# Designing an antibody Fv against a GIY-YIG domain-containing protein

Target, a GIY-YIG domain-containing protein from Bacteroidota: MAIVYILYSDNLDRYYIGSCLDLEQRIQQHILNNKGFTARAQDWKIFFKIINLEYQQAQRIEKHIKNMKSKTYLVNLKKYDEITQELIQKYK

Starting heavy (HC) and light (LC) chains, each numbered sequentially: VH: QITLKESGPTLVKPTQTLTLTCTFSGFSLSDDGVVMSWIRQPPGKALEWLASIYGDIGVFYNPSLKSRLTVTKDTSKNQVVLTMTNMDPVDTATYYCARMEADGFAYWGQGTLVTVSS VL: DIQMTQSPSSLSTSVGDRVTITCRASQDDEIVLAWYQQKPGKAPKLLIYDNKKLASGVASRFSGSGSGTDFTFTISSLQPEDVATYFCQQLDPRNSTFGQGTKLEIK

Every structure and binding outcome here is a computational prediction rather than a measurement.

## Design 1

HC Ile57 grazes target His64, Tyr73, Glu86 and Leu87, while LC Leu91 brushes target Thr72 and Asn76. Does HC p.Ile57Ala/LC p.Leu91Asp weaken or strengthen the binder's grip?

It weakens the predicted grip, so the starting design remains the incumbent, the best so far. No reliable binding pose emerges. Lost hydrophobic bulk or a partly buried charge could be responsible.

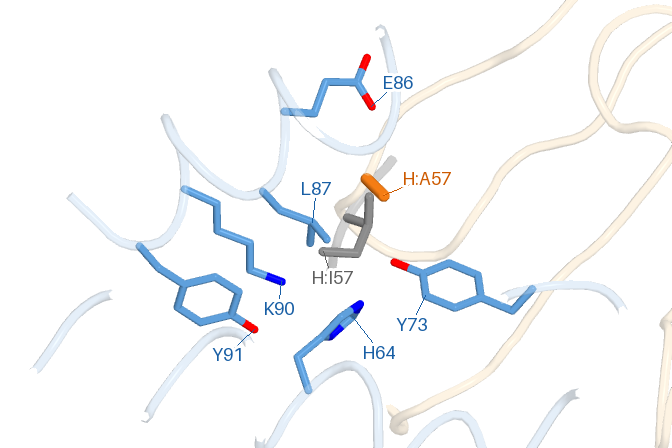
HC p.Ile57Ala, with the old side chain gray, the new one orange, and target residues including His64, Tyr73, Glu86 and Leu87 blue. The close-ups each come from a single predicted structure, whose polar contacts are dashed; some don't hold up in repeat predictions, and the text doesn't count them.

## Design 2

HC Ala102 lies just within reach of target Lys69 and Ser70, and LC Val32 rests against target Lys71. Would binding be better or worse after HC p.Ala102Trp/LC p.Val32His?

Worse, by prediction, and the incumbent stays. The complex cannot be modelled with confidence. Either bulky ring might crowd this stretch of the target.

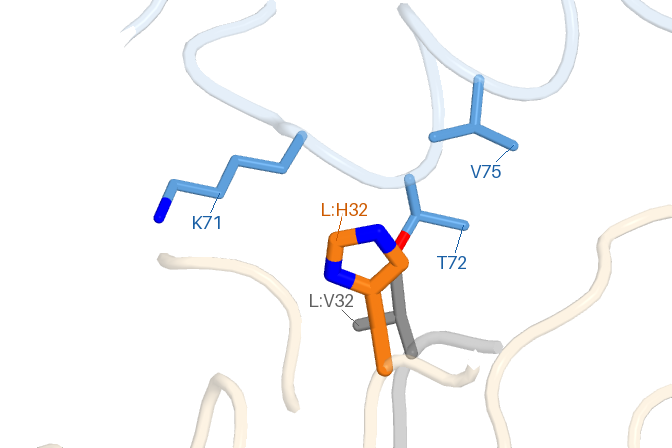
LC p.Val32His beside target Lys71, Thr72 and Val75.

## Design 3

HC Phe60 contacts target Ile83, while LC Arg94 lies against target Tyr80 and forms a salt bridge with Glu82. Which word describes the predicted binding consequence of HC p.Phe60Tyr/LC p.Arg94Lys?

Improvement, and both substitutions carry forward. HC Tyr60 retains target Ile83 and reaches Glu86. LC Lys94 keeps the salt bridge and packs against target Tyr80, Glu82 and Ile83. These conservative changes plausibly refine the fit, though neither can be credited alone.

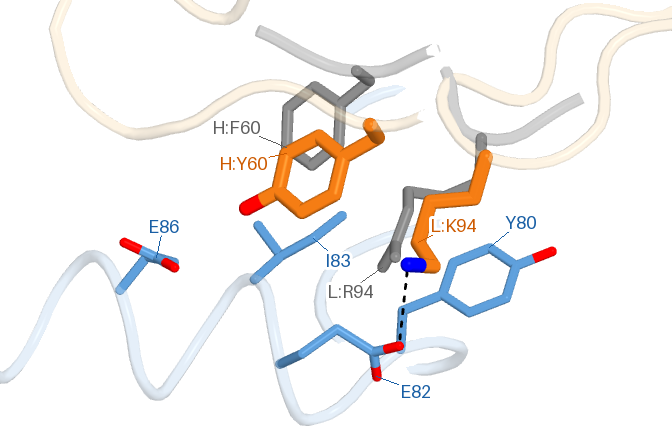
HC p.Phe60Tyr/LC p.Arg94Lys with target Tyr80, Glu82, Ile83 and Glu86.

## Design 4

HC Ala102 skims target Lys69 and Ser70. LC Glu30, initially paired with target Lys78, now rests on Val75. After HC p.Ala102Gly/LC p.Glu30Ile, how well does the binder bind?

Better than before, the prediction suggests, making this the incumbent. The HC Gly102 backbone hydrogen-bonds to target Ser70, and LC Ile30 covers target Phe47 and Val75, although HC Tyr60 loses its packing against target Ile83. The gain may come from a more flexible loop, a branched hydrocarbon on a nonpolar patch, or both.

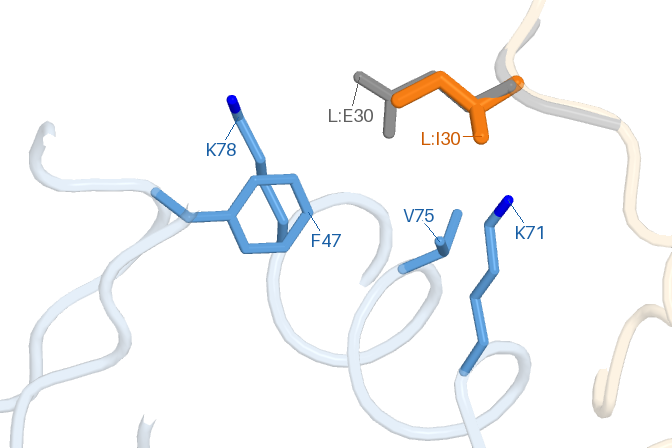
LC p.Glu30Ile near target Phe47, Lys71, Val75 and Lys78.

## Design 5

HC Ile57 now sits against target His64, Glu86 and Leu87. LC Asp92 forms a salt bridge with target Lys79 and both touches and hydrogen-bonds to Tyr80. Is HC p.Ile57Glu/LC p.Asp92Phe a help, a hindrance, or neither?

A large hindrance to predicted binding, so both are discarded. There is no trustworthy pose to inspect. Phenylalanine cannot reproduce aspartate's polar bonds, and glutamate might repel target Glu86, so either could do the damage.

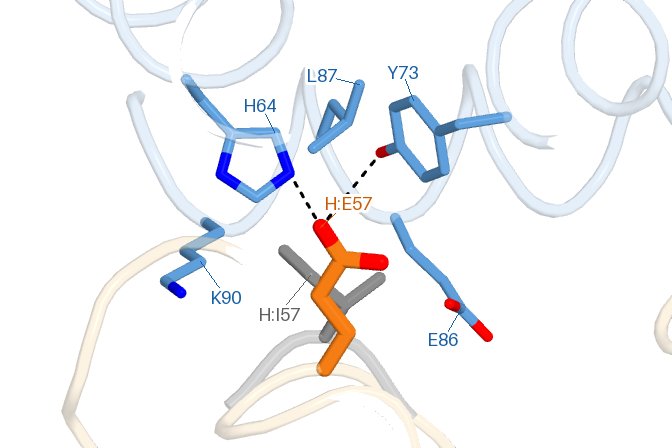
HC p.Ile57Glu among target His64, Tyr73, Glu86, Leu87 and Lys90.

## Design 6

HC Gly102 bonds through its backbone to target Ser70, and LC Asp50 forms a salt bridge with target Lys71. What consequence does HC p.Gly102Ile/LC p.Asp50Glu have?

Predicted binding becomes weaker, and the incumbent stands. Both bonds vanish: HC Ile102 only grazes target Lys69, and LC Glu50 hardly meets target Lys71, though HC Asp103 gains packing against target Thr72. Isoleucine may distort the loop, or glutamate may be too long to position the same charge usefully.

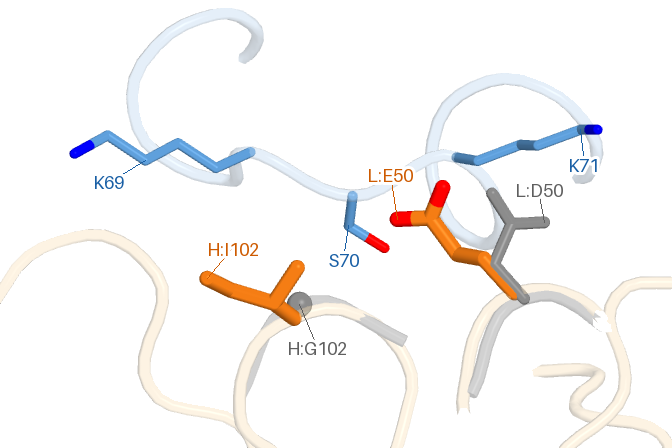
HC p.Gly102Ile/LC p.Asp50Glu beside target Lys69, Ser70 and Lys71.

## Design 7

HC Met100 has no consistent contact with the target. Does HC p.Met100Thr weaken or strengthen the grip?

Neither: the predicted grip is essentially unchanged, and methionine stays. Threonine also finds no lasting partner, which probably explains the tolerance. Elsewhere, HC Tyr60 regains target Ile83, while LC Asp29 loses its salt bridge to target Lys79.

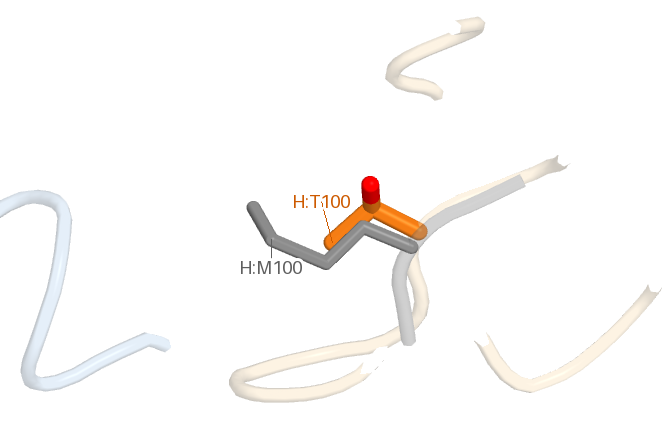
HC p.Met100Thr, with no target residue near enough to show.

## Design 8

LC Asp50 pairs its negative charge with target Lys71. Would the binder bind better or worse after LC p.Asp50Arg?

Far worse, according to the prediction, so aspartate remains. No dependable pose is found. Reversing the charge likely turns attraction to the lysine into repulsion.

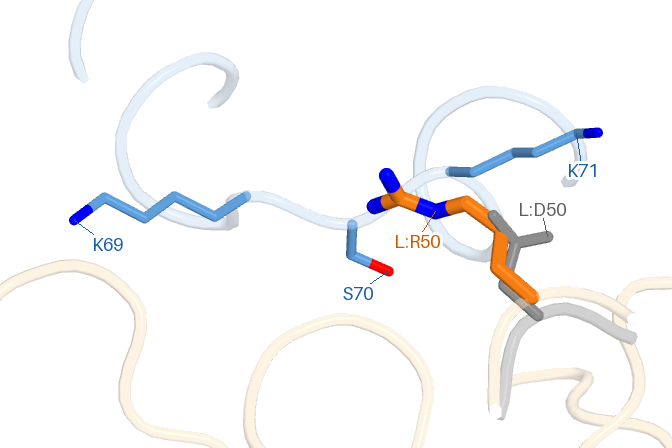
LC p.Asp50Arg near target Lys69, Ser70 and Lys71.

## Design 9

In the incumbent, HC Tyr60 hydrogen-bonds to target Glu86. Which word sums up the predicted effect of HC p.Tyr60Leu on binding?

Decline, and a steep one, so tyrosine is kept. The binder's placement becomes uncertain. Leucine lacks both the hydroxyl and the aromatic ring. Since the original phenylalanine supports a defined interface without a hydroxyl, the ring probably matters in itself.

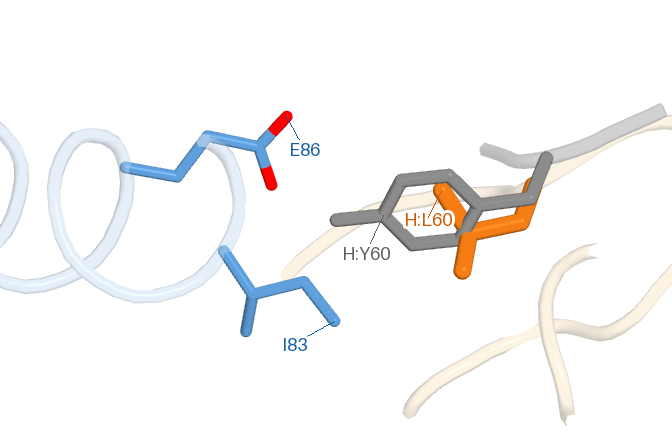
HC p.Tyr60Leu beside target Ile83 and Glu86.

## Design 10

HC Tyr54 leans on target Met68 and Tyr73. After HC p.Tyr54Thr, how well does the binder bind?

It is expected to bind less well, and the substitution is dropped. HC Thr54 makes no persistent contact with the target. It retains a hydroxyl but seems too short to replace a broad ring against these largely nonpolar side chains.

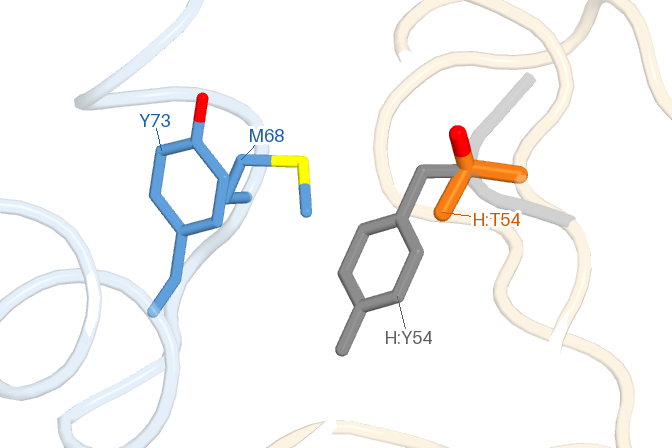
HC p.Tyr54Thr with target Met68 and Tyr73.

## Design 11

LC Asp50 holds target Lys71 in a salt bridge. What is the verdict on LC p.Asp50Gln: help, hindrance, or neither?

A hindrance to computed binding, leaving the incumbent in place. LC Gln50 scarcely reaches the lysine. HC Asp56 loses its salt bridge to target Lys90 and HC Gly102 its bond to target Ser70, while HC Asp103 adds packing against target Thr72. Neutralizing the charge costs less than reversing it, consistent with attraction lost but no repulsion added.

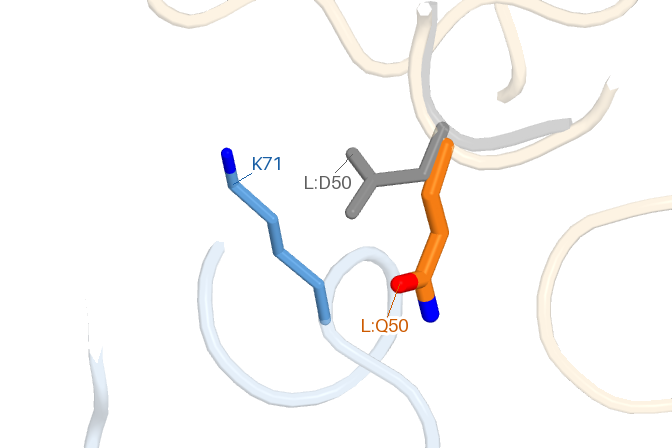
LC p.Asp50Gln beside target Lys71.

## Design 12

LC Pro93 rests against target Asn76. What consequence does LC p.Pro93Met have for binding?

Predicted binding becomes much stronger, and this design becomes the incumbent. LC Met93 packs against target Tyr73, Asn76 and Ile83, and its backbone hydrogen-bonds to that asparagine. The long, flexible side chain likely fills space that proline cannot reach, while removing the ring frees the backbone.

Nearby, LC Asp92 gains a hydrogen bond to target Asn76, and HC Tyr60 and LC Lys94 settle against target Ile83. The gain comes despite losing the links from HC Asp56 to target Lys90 and from HC Gly102 to target Ser70.

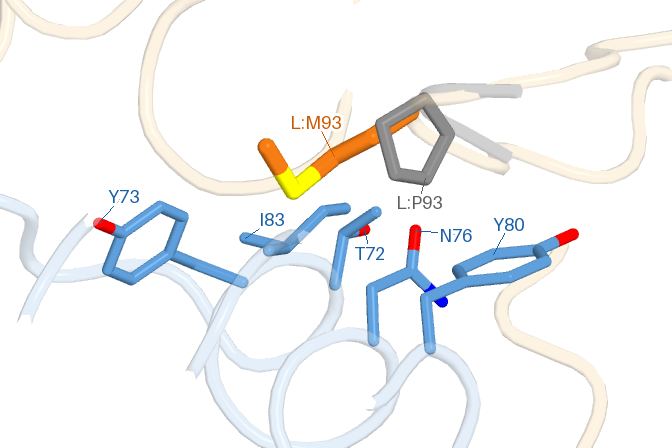
LC p.Pro93Met among target Thr72, Tyr73, Asn76, Tyr80 and Ile83.

## Design 13

HC Asp103 nestles against target Ser70 and Lys71, hydrogen-bonding to Ser70, Thr72 and the backbone of Lys71 and Thr72. LC Val32 touches target Lys71. Does HC p.Asp103Gly/LC p.Val32Ile weaken or strengthen the grip?

It greatly weakens the modelled grip, and neither substitution is kept. HC Gly103 merely brushes target Thr72, whereas LC Ile32 contacts target Lys71 and Val75. HC Tyr54 loses target Met68 and Tyr73, and HC Ile57 loses target Lys90, which pairs with HC Asp56 again. Removing the aspartate's hydrogen-bond network is a plausible cause, although the paired change cannot establish it.

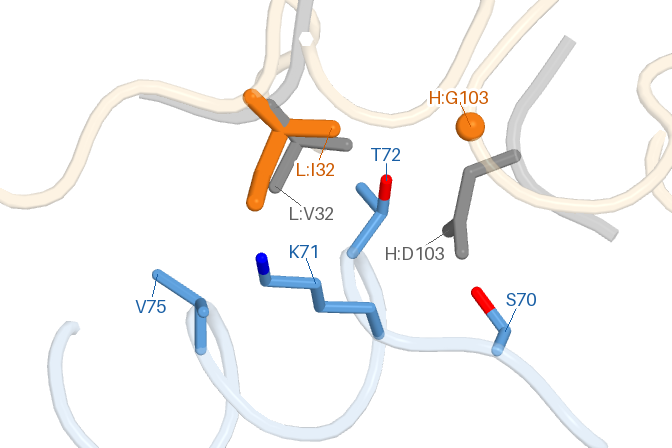
HC p.Asp103Gly/LC p.Val32Ile with target Ser70, Lys71, Thr72 and Val75.

## Design 14

LC Met93 contacts target Tyr73, Asn76 and Ile83, with a backbone bond to the asparagine. LC Lys94 lies along target Tyr80, Glu82 and Ile83, pairing with the glutamate. Would binding be better or worse after LC p.Met93Pro/LC p.Lys94Arg?

Far worse in the prediction, so the incumbent holds. LC Pro93 retains only packing against target Asn76, and LC Arg94 keeps the salt bridge but misses target Ile83. LC Asp92 loses its bond to target Asn76, though HC Gly102 regains target Ser70. Design 12 points to the loss of methionine as the likely main cause.

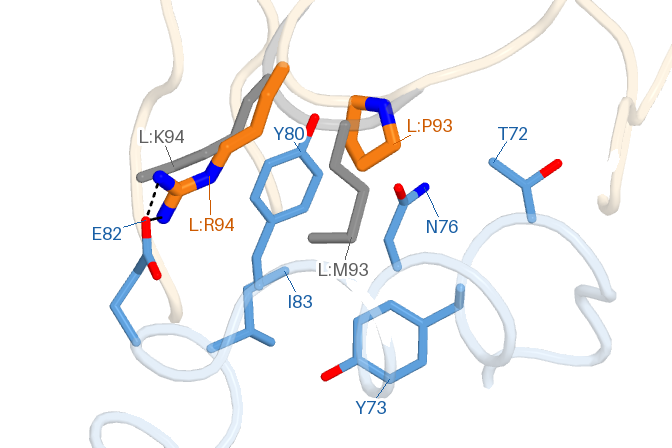
LC p.Met93Pro/LC p.Lys94Arg near target Tyr73, Asn76, Tyr80, Glu82 and Ile83.

## Design 15

LC Val32 sits against target Lys71. What is the predicted binding consequence of LC p.Val32Tyr?

None, or nearly so, and valine stays. LC Tyr32 hydrogen-bonds to target Asp13 and Tyr15 and packs against Tyr15, Lys71 and Val75. However, target Lys71 loses its salt bridge with LC Asp50 and lies near the similarly charged LC Lys53. Poorer electrostatics may cancel the added contacts.

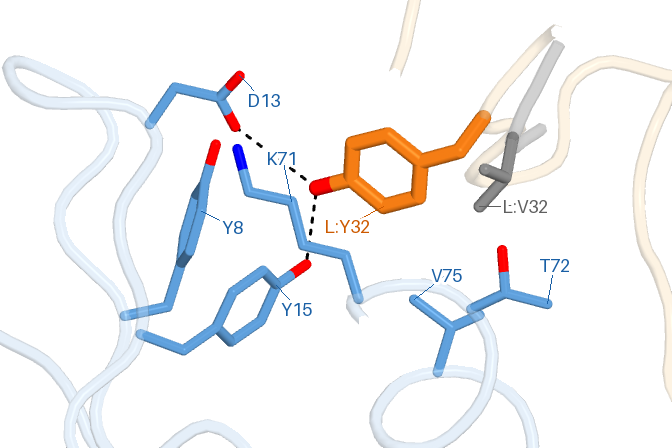
LC p.Val32Tyr with target Asp13, Tyr15, Lys71 and Val75.

## Design 16

HC Asp32 touches and hydrogen-bonds to target Asn67. LC Lys94 packs along target Tyr80, Glu82 and Ile83, forming a salt bridge with the glutamate. After HC p.Asp32Ser/LC p.Lys94Ile, how well does the binder bind?

About as well as before, by prediction, so the incumbent is unchanged. HC Ser32 still touches target Asn67, and LC Ile94 still covers target Tyr80 and Ile83. Both polar bonds disappear, suggesting that packing may suffice here, though opposing effects could also cancel.

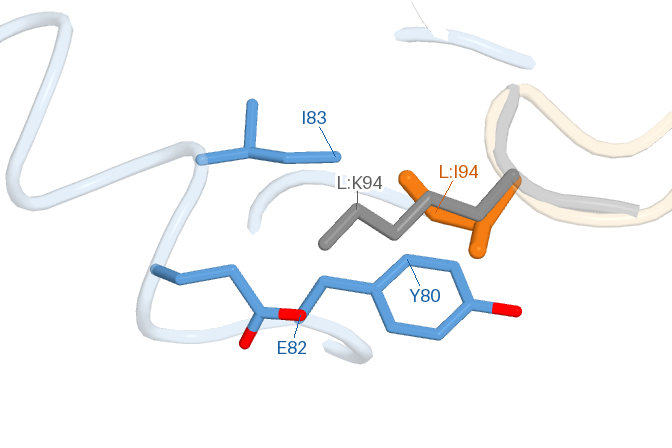
LC p.Lys94Ile beside target Tyr80, Glu82 and Ile83.

## Design 17

HC Ile57 now contacts target His64 and Lys90. Is HC p.Ile57His a help, a hindrance, or neither?

Neither, really: expected binding is similar, and isoleucine remains. HC His57 keeps both contacts and adds packing and a hydrogen bond with target Tyr91. HC Asp56 gains a backbone bond to target Lys90, while LC Lys94 loses target Ile83. The new bonds may only repay the cost of stripping water from polar groups.

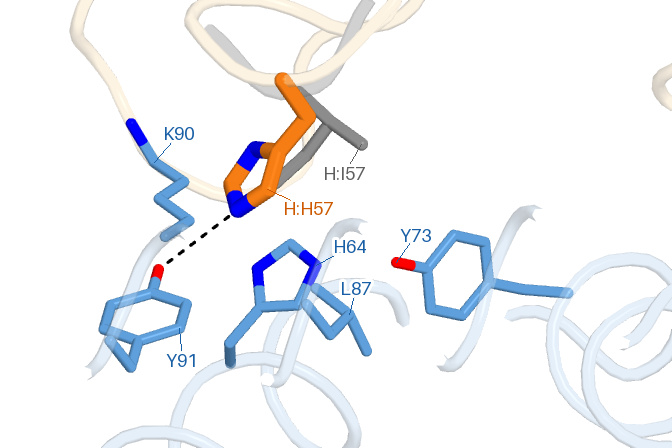
HC p.Ile57His among target His64, Tyr73, Leu87, Lys90 and Tyr91.

## What this target wants

Design 12 is the best overall, with a confidently modelled interface and far better predicted binding than the start. It carries HC p.Phe60Tyr/HC p.Ala102Gly/LC p.Glu30Ile/LC p.Pro93Met/LC p.Arg94Lys.

Its sequence is: VH: QITLKESGPTLVKPTQTLTLTCTFSGFSLSDDGVVMSWIRQPPGKALEWLASIYGDIGVYYNPSLKSRLTVTKDTSKNQVVLTMTNMDPVDTATYYCARMEGDGFAYWGQGTLVTVSS VL: DIQMTQSPSSLSTSVGDRVTITCRASQDDIIVLAWYQQKPGKAPKLLIYDNKKLASGVASRFSGSGSGTDFTFTISSLQPEDVATYFCQQLDMKNSTFGQGTKLEIK

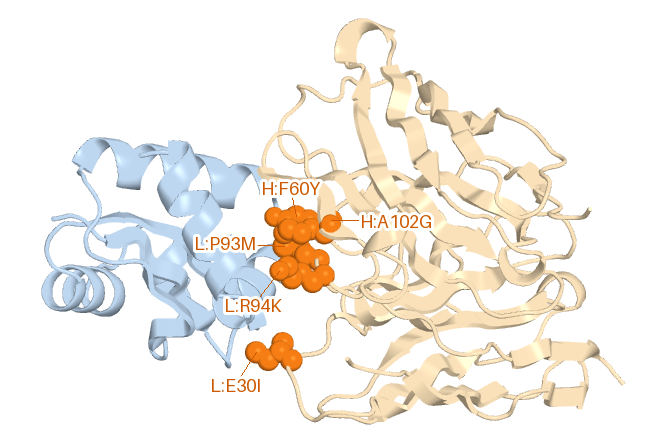
The whole final complex, with the target pale blue, the binder pale orange and side chains differing from the start as orange spheres.

The predictions favor nonpolar and aromatic packing around target Tyr73 and Ile83. Single substitutions support flexible LC Met93, which reaches both, HC Tyr54 against target Met68 and Tyr73, and HC Tyr60 beside target Ile83 and Glu86. Hydrophobic LC Ile30 and tiny HC Gly102 are favored as a pair.

They also favor short acidic side chains: LC Asp50 facing target Lys71 and, on the evidence of paired substitutions, HC Asp103 at target Ser70 to Thr72 and LC Asp92 at target Asn76, Lys79 and Tyr80. HC positions 32, 57 and 100 and LC positions 32 and 94 tolerate some change.

The predictions argue against neutralizing or reversing the charge at LC 50, restoring proline at LC 93, or trading the rings at HC 54 and 60 for smaller side chains. More tentatively, they disfavor bulk at HC 102 and removal of the aspartates at HC 103 and LC 92. Extra contacts appear to offer little when they displace existing ones.